A binder for this site on PspAA, a PspA-associated protein from Aciditerrimonas ferrireducens, has an awkward chemical problem to solve. The surface is largely helical and rich in carboxylates, with leucines, an isoleucine, small residues and a couple of arginines among them. Stripping water from those acids is costly, so whatever covers the nonpolar parts must also accommodate their charged neighbours.

The target sequence is: MIVRILGEGPYEVPDEEDRALGELDGQLEAAIEAGDQTRLDEVLGALLERVRAQGRALPADDLRPSDLVLPHEGSTVAELRALLAEGATPSGLATEP

The starting binder, a nanobody of 122 residues, is: QVQLQESGGGLVQAGDSLRLSCTTSGSDFSRYVMGWFRQAPGEEREFGASIGIFGYTDYADSVKGRFTISRDNAKNTVYLQMNSLKAEDTAVYYCAARPPSGGNYRTNYDYWGQGTQVTVSS

In silico complex, binder last:
Amino acid sequence: MIVRILGEGPYEVPDEEDRALGELDGQLEAAIEAGDQTRLDEVLGALLERVRAQGRALPADDLRPSDLVLPHEGSTVAELRALLAEGATPSGLATEP
Amino acid sequence: QVQLQESGGGLVQAGDSLRLSCTTSGSDFSRYVMGWFRQAPGEEREFGASIGIFGYTDYADSVKGRFTISRDNAKNTVYLQMNSLKAEDTAVYYCAARPPSGGNYRTNYDYWGQGTQVTVSS
Repeated sequence: MIVRILGEGPYEVPDEEDRALGELDGQLEAAIEAGDQTRLDEVLGALLERVRAQGRALPADDLRPSDLVLPHEGSTVAELRALLAEGATPSGLATEP
Repeated sequence: QVQLQESGGGLVQAGDSLRLSCTTSGSDFSRYVMGWFRQAPGEEREFGASIGIFGYTDYADSVKGRFTISRDNAKNTVYLQMNSLKAEDTAVYYCAARPPSGGNYRTNYDYWGQGTQVTVSS
């Protein structure tokens, strides 16, 4: 699967990681829904660390569509809600350079 | 309150493709996990596909590789692209929505559309 970290770039992650990434992504989404910045920081940190550790960094000019687009470390609940509410699709977060 | 309206169902031949759409009314579409379920006559409703707010997708084994879920938050719409349709895919297809609550993308959907009929003739 192709996982893009905003401000960092794309990673190719083995398909075997799909379940683990989905569980962490669900926890990230729940933290945003709850407005829990501390939990968001913890889960996002764990999720990004797993992508970097289990994935292979791809060239920045790799044009393959992303299967998952994740925010950078330090993103706030308010920032993410605003980006999503501005009509950004999940892939819409990938429109930033 | 979230209201869901499916469209794009119809009668097709086995091997054909069909694209379902589900439009939501209300704020906060972007904060909902979206799913497609289906129900054949005499059977229980079954999970088809789901998409999280960051694009994570989950598929039932029976449709994996043939169906693709996607979302467009600017249009408040979720899509189901169905390729290589089989007679077994004949069902009423339901759009559903839930708030994020953890890593399970298949259960506890709160809002449901009225359904759209998909019929695949052999």

Numbering runs sequentially along each chain and follows no antibody scheme. All the structures and effects on binding described here come from computational prediction, and none from measurement at the bench. Each mutant is built on, and compared with, the best design so far, which I call the template.

We begin with Y105H in CDR3. The binder's Tyr105 lies against the target's Gly26 and Glu29, and hydrogen bonds to Asp25, Glu29 and the Gly26 backbone. Predicted affinity falls relative to the template, and the swap is dropped. Histidine keeps only the bond to Glu29, while the binder's Tyr56 picks up a contact with Asp25. The smaller ring probably cannot both cover the helix at Gly26 and reach the polar groups around it.

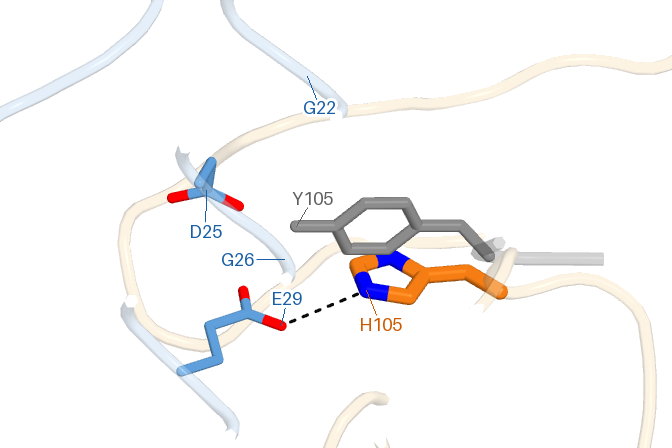
Y105H beside the target's Gly22, Asp25, Gly26 and Glu29, with the old side chain in gray, the new one in orange and target residues in blue. Dashes in these pictures mark polar contacts in a single prediction; only those that persist from model to model count as bonds in the text.

Y105S replaces the same tyrosine, with its hold on the target's Asp25, Gly26 and Glu29, by a small alcohol. Modelling suggests that the binder loses affinity, so Tyr105 stays. There is no reliable pose to inspect, but a hydroxyl so close to the backbone is presumably a poor substitute for one carried on a ring.

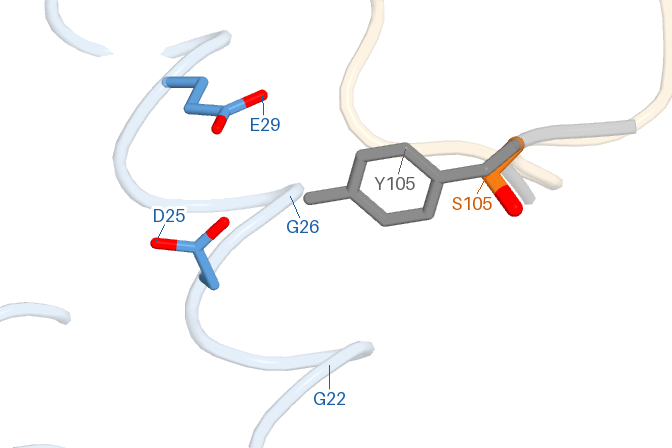
Y105S with the target's Gly22, Asp25, Gly26 and Glu29.

S101Y enlarges a CDR3 serine that only grazes the target's Ala30. The prediction is essentially no change in affinity, and we keep the serine. Tyrosine makes no more of Ala30 than serine does. The binder's Pro100 gains a backbone hydrogen bond to that alanine, while framework Asn73 loses its hold on the target's Gly87 and Ala88, and the two changes may cancel.

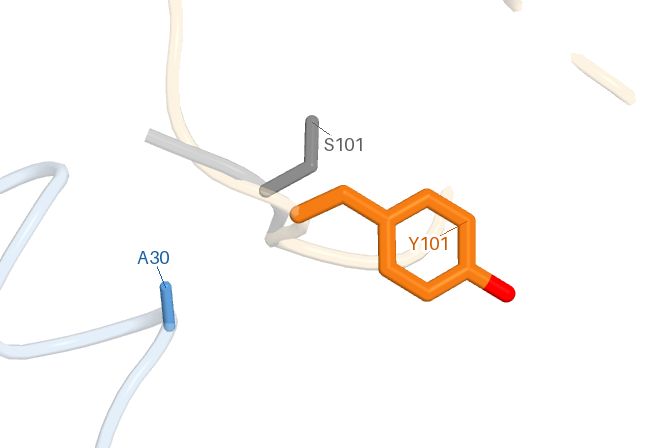
S101Y next to the target's Ala30.

S30A+R31N+S101T combines that lightly engaged CDR3 position with two in CDR1. The binder's Ser30 rests on the target's Leu84 and hydrogen bonds to its backbone, and Arg31 forms a salt bridge with Glu33 while lying near the like charge of Arg81. This mutant looks like a far worse binder in the model and is set aside. It yields no dependable pose. Removing the hydroxyl and the positive charge could well be costly, though the blame cannot be divided among the swaps.

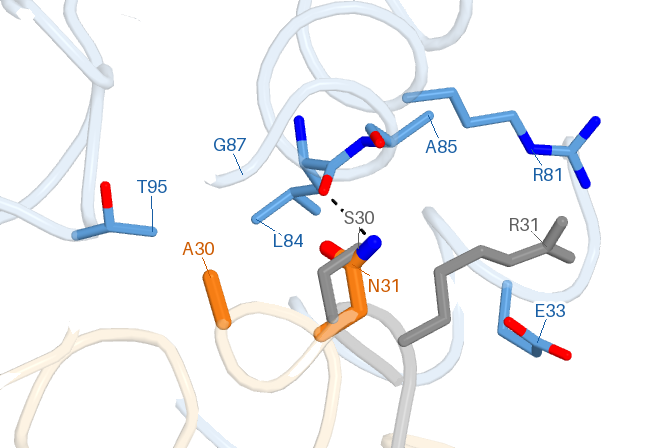
S30A and R31N, with target residues including Glu33, Arg81 and Leu84.

G52L adds a side chain in CDR2, where glycine has only marginal contact with the target's Glu29 and Pro90. In this binder the swap is predicted to boost binding, and it enters the template. Leu52 packs against Glu29, probably exploiting the fact that a glutamate has a hydrocarbon stem beneath its charge. The gain comes despite some lost contacts between the binder's framework and the target's Gly87, Ala88 and Pro90.

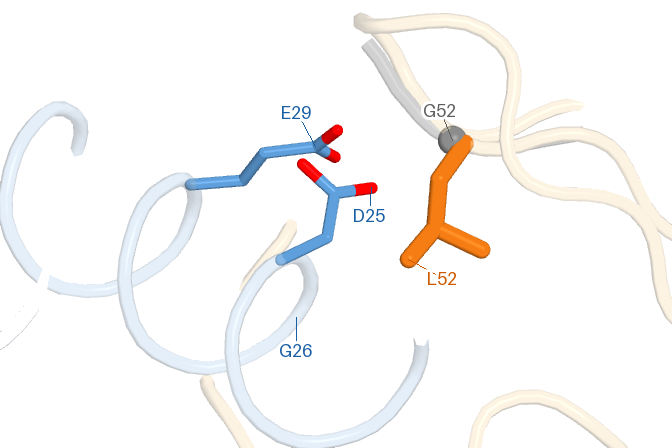
G52L with the target's Asp25, Gly26 and Glu29.

On the Leu52 template, S101I puts a branched hydrocarbon where serine brushes the target's Ala30. Computed affinity drops steeply, and the swap is not kept. Isoleucine just reaches Glu33 and finds no real packing. So small a change in contacts does not explain so large a loss.

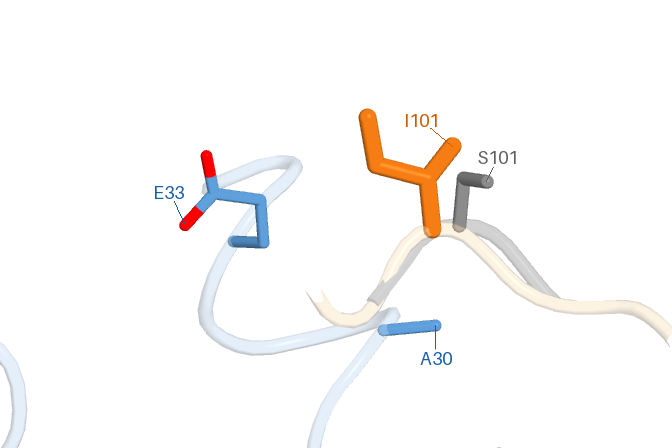
S101I with the target's Ala30 and Glu33.

R31Y+Y56S+Y105S touches all three CDRs. In this template the binder's Arg31 pairs with the target's Glu33, Tyr56 lies on Asp18 and Gly22, and Tyr105 covers Gly26 and bonds to its backbone. Modelling suggests a large loss of affinity, so the template stands. No trustworthy pose emerges. Y105S was already unfavourable alone on the starting design, and giving up another ring and a salt bridge plausibly adds to the damage.

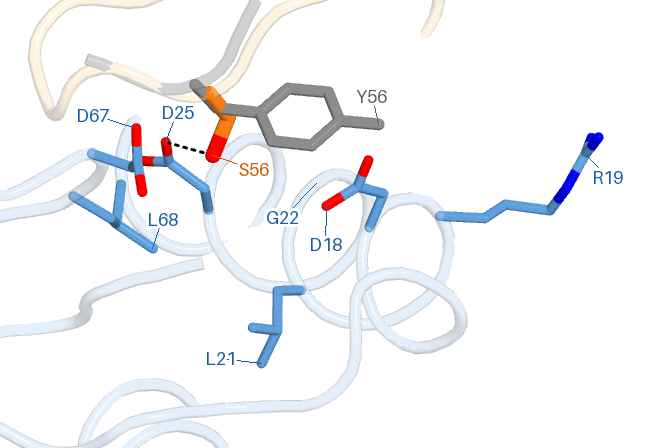
Y56S among target residues including Asp18, Arg19, Gly22 and Asp25.

Y56W changes only the CDR2 aromatic that lies on the target's Asp18 and Gly22. The model signals a gain in affinity, and Trp56 joins Leu52 in the template. Tryptophan keeps that packing and hydrogen bonds to both the side chain and the backbone of Asp18, bonds that tyrosine made in the starting design but lacks alongside Leu52. A helical glycine leaves room for a flat ring, and the indole probably suits this spot because it combines a broad face with a donor.

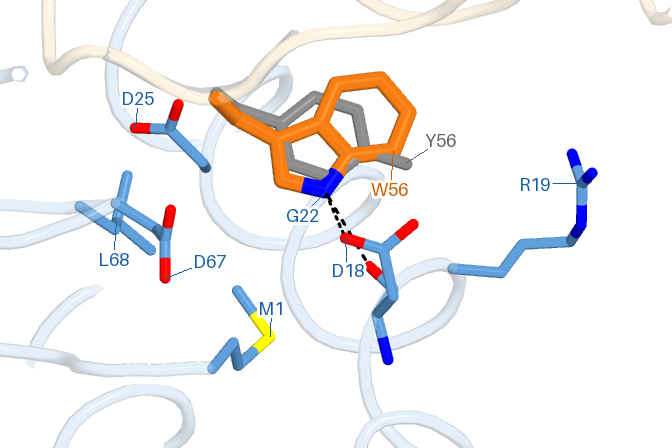
Y56W among target residues including Asp18, Arg19, Gly22 and Leu68.

S101I now returns with Trp56 in place, the serine still at the edge of the target's Ala30. The mutant looks like a much poorer binder by prediction and is discarded. Isoleucine merely skims Ala30, and the binder's Pro100 gains a backbone hydrogen bond to it. Again the contacts offer no good explanation.

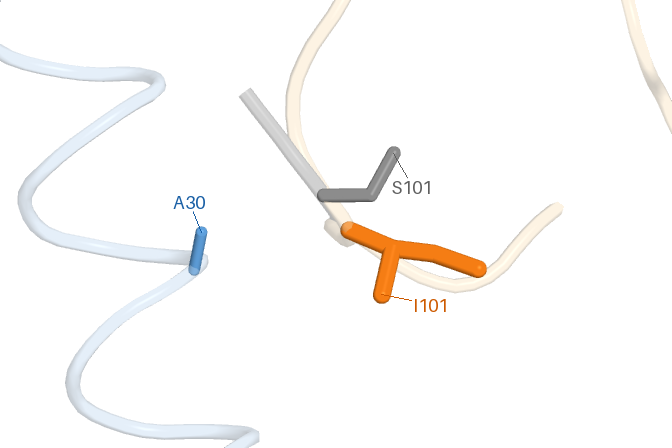
S101I next to the target's Ala30.

In G55M+W56Y+Y105I, the binder gives up a CDR2 glycine that scarcely meets the target's Asp67 and Leu68, the tryptophan on Asp18 and Gly22, and the tyrosine on Gly26. The combination is expected to reduce binding sharply, and none of it is retained. Met55 reaches the target's Pro90 and Tyr56 preserves the tryptophan's contacts, but Ile105 makes no lasting contact and Leu52 slips off Asp25, which it touches in the template. Uncovering Gly26 is a likely contributor, as is undoing Y56W, though the methionine's share is unknown.

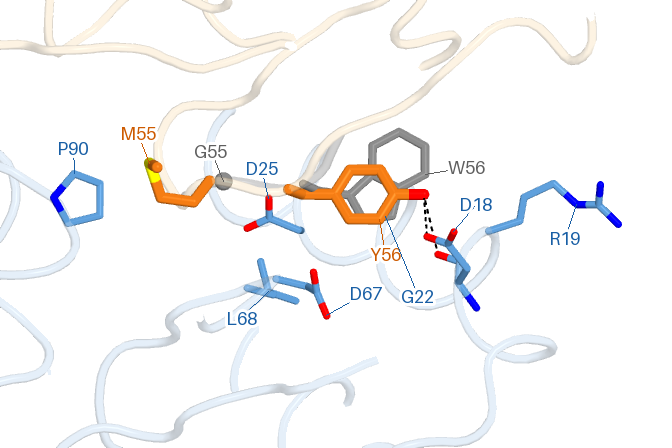
W56Y and G55M, with target residues including Asp18, Gly22, Leu68 and Pro90.

G55Y by itself places a ring at that glycine, on the fringe of the target's Asp67 and Leu68. Predicted affinity is far below the template's, and the glycine stays. The model settles on no convincing pose, so I can only guess that the loop, as it sits here, has trouble accommodating the ring.

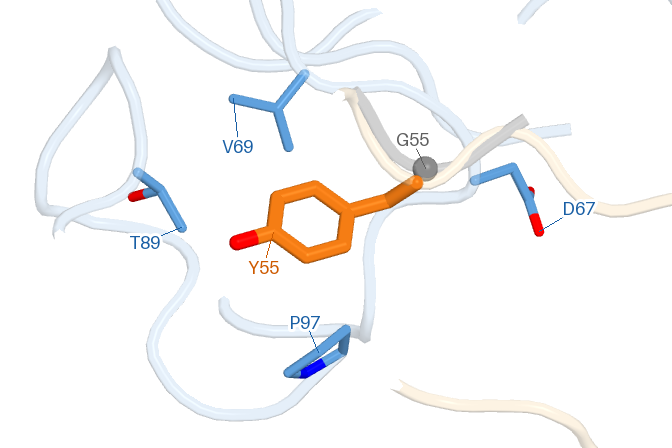
G55Y with the target's Asp67, Val69, Thr89 and Pro97.

L52G+F54Y+W56F reworks CDR2. The binder's Leu52 lies on the target's Asp25 and Glu29, and Trp56 on Asp18 and Gly22. Phe54 nestles among Asp25, Leu28, Glu29, Ile32, Pro71 and Pro90, while its backbone hydrogen bonds to Glu29 and to the backbone of Val69. Modelling suggests the binder loses much of its affinity, and the mutant goes no further. Without a credible pose, the chemistry is our only guide: the leucine's packing and the indole's donor are gone, and a hydroxyl is added to a ring in largely nonpolar surroundings. Any of these could contribute.

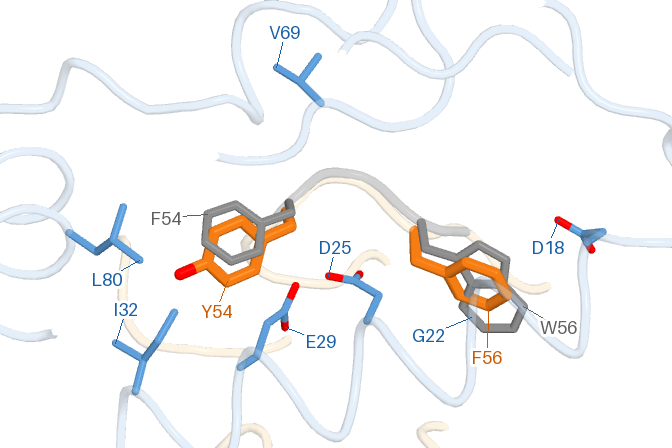
F54Y and W56F laid onto the template's pose, with target residues including Asp18, Gly22, Glu29, Ile32 and Val69.

L52Q+F54G+G55V alters the same loop, replacing the leucine on the target's Asp25 and Glu29, the phenylalanine against Leu28, Ile32 and Pro71, and the glycine near Asp67 and Leu68. The prediction flags a severe loss of affinity, so the template is unchanged. Here too the pose is uncertain. Vacating the phenylalanine's pocket is the obvious suspect, but the swaps are not separated.

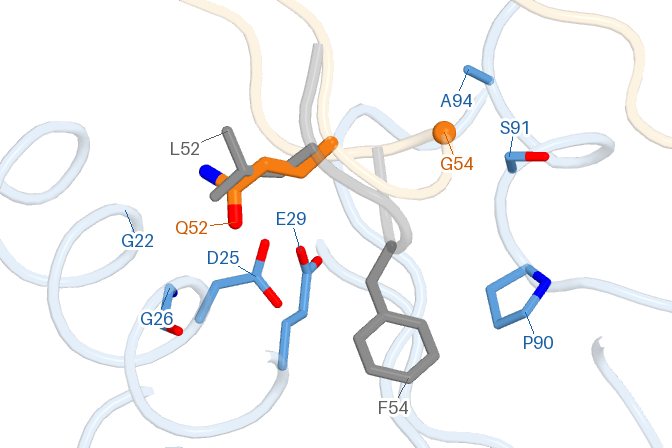
F54G and L52Q laid onto the template's pose, with target residues including Asp25, Gly26, Glu29 and Pro90.

F54L alone trades the ring among the target's Leu28, Ile32 and Pro71 for an aliphatic side chain. This looks like a far weaker binder in the model, and Phe54 is kept. Leucine still touches Leu28 and Glu29, keeps the backbone bond to Glu29 and reaches Leu84, but it loses Asp25, Ile32, both prolines and the backbone pairing with Val69. The binder's Trp56 also gives up its bonds to Asp18 while picking up the target's Met1, Leu21 and Leu68. I infer that the phenyl ring both fills the pocket and positions the loop, which hydrophobicity alone cannot do.

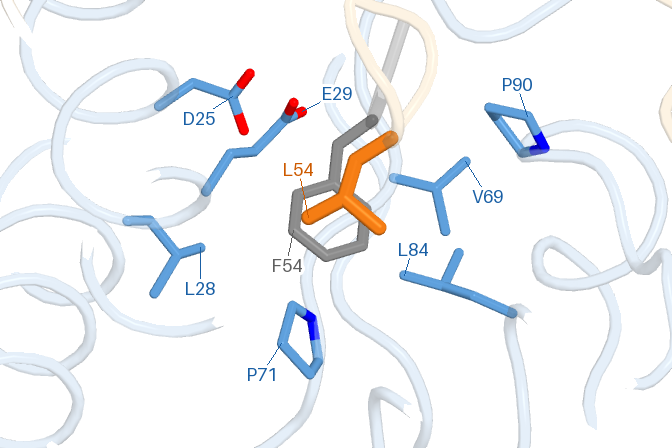
F54L among target residues including Leu28, Glu29, Val69, Pro71 and Leu84.

S101T adds a methyl group to the serine bordering the target's Ala30. In this binder it is predicted to leave binding about the same, and it is not adopted. Threonine lightly touches Ala30 and Glu33, and the binder's Pro100 again bonds to the Ala30 backbone. That bond appears in both neutral and unfavourable mutants, so it seems a poor guide to the outcome.

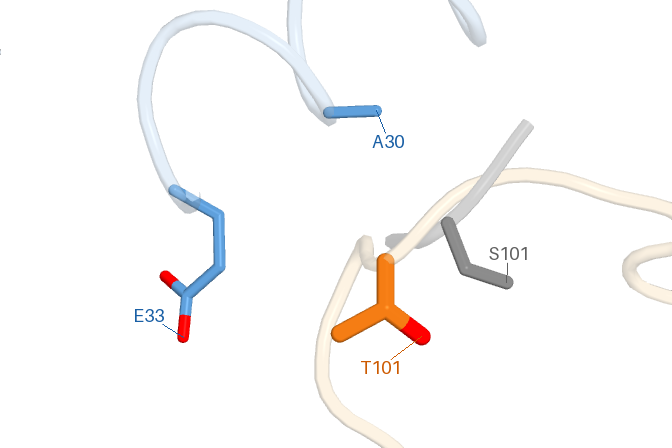
S101T with the target's Ala30 and Glu33.

G55Y+P99S+S101I changes three binder residues that hardly engage the target: Gly55 near Asp67 and Leu68, Pro99 near Glu33, and Ser101 near Ala30. Predicted affinity rises far above the template's, and all three swaps are carried forward. The pose shifts, with Tyr55 now packing on the target's Val69 and Ile101 on Ala30, Glu33 and Ala34. Ser99 remains only loosely in touch with Glu33, and Phe54 lets go of Pro90.

G55Y and S101I were each strongly unfavourable alone on this very template, so their value depends on context. Perhaps removing the proline frees CDR3 and lets the binder settle where both larger side chains fit. P99S is never tested alone, however, and no single swap can take the credit.

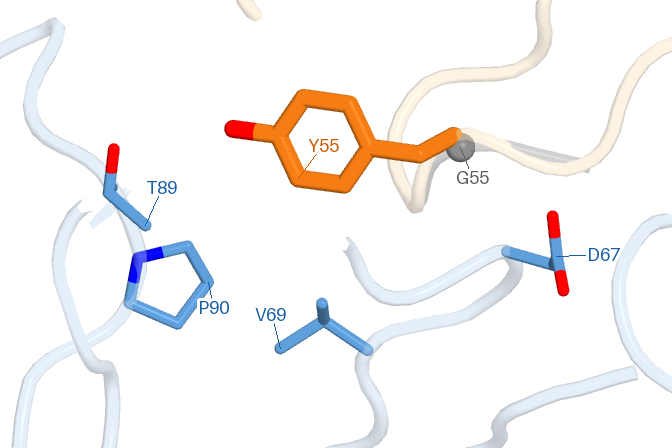
G55Y with the target's Asp67, Val69, Thr89 and Pro90.

That mutant is the best design of the run. It carries G52L+G55Y+Y56W+P99S+S101I, has a confidently modelled interface and is predicted to bind far better than the starting nanobody.

Its sequence is: QVQLQESGGGLVQAGDSLRLSCTTSGSDFSRYVMGWFRQAPGEEREFGASILIFYWTDYADSVKGRFTISRDNAKNTVYLQMNSLKAEDTAVYYCAARSPIGGNYRTNYDYWGQGTQVTVSS

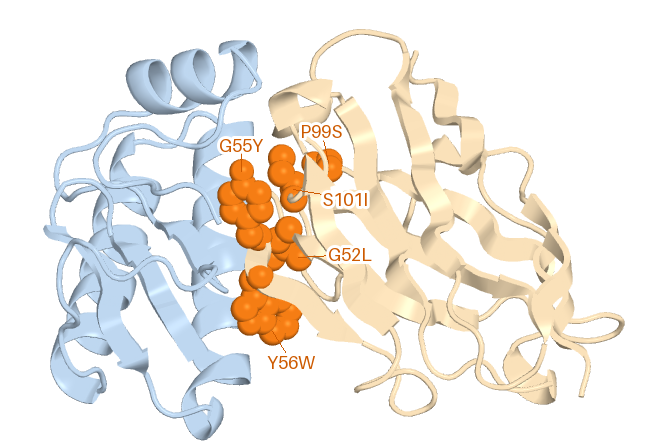
The whole final complex, with the target in pale blue, the binder in pale orange and the side chains that differ from the start as orange spheres.

For this target, the predictions favour an interface built around CDR2. They call for phenylalanine at binder position 54, against the target's Leu28, Ile32 and Pro71, with the loop's backbone bonded to Glu29 and Val69. Beside it they favour leucine at 52 on Glu29, and tryptophan at 56 covering Gly22 and bonding to Asp18. In CDR3, tyrosine at 105 over Gly26 is preferred to histidine or serine.

Polar contacts complete the modelled interface, with the binder's Ser30 bonding to the backbone of the target's Leu84, Arg31 pairing with Glu33, and Asp58 with Arg19. None is tested in isolation, and neither are the like-charge approaches of the binder's Arg31 to the target's Arg81 and of its Arg106 to Arg19.

The predictions argue against shrinking the aromatics at 54, 56 and 105, and against introducing tyrosine at 55 or isoleucine at 101 singly. Those two are favoured only as a set with serine at 99, in a shifted pose where they can pack on the target's Val69 and on the helix from Ala30 to Ala34.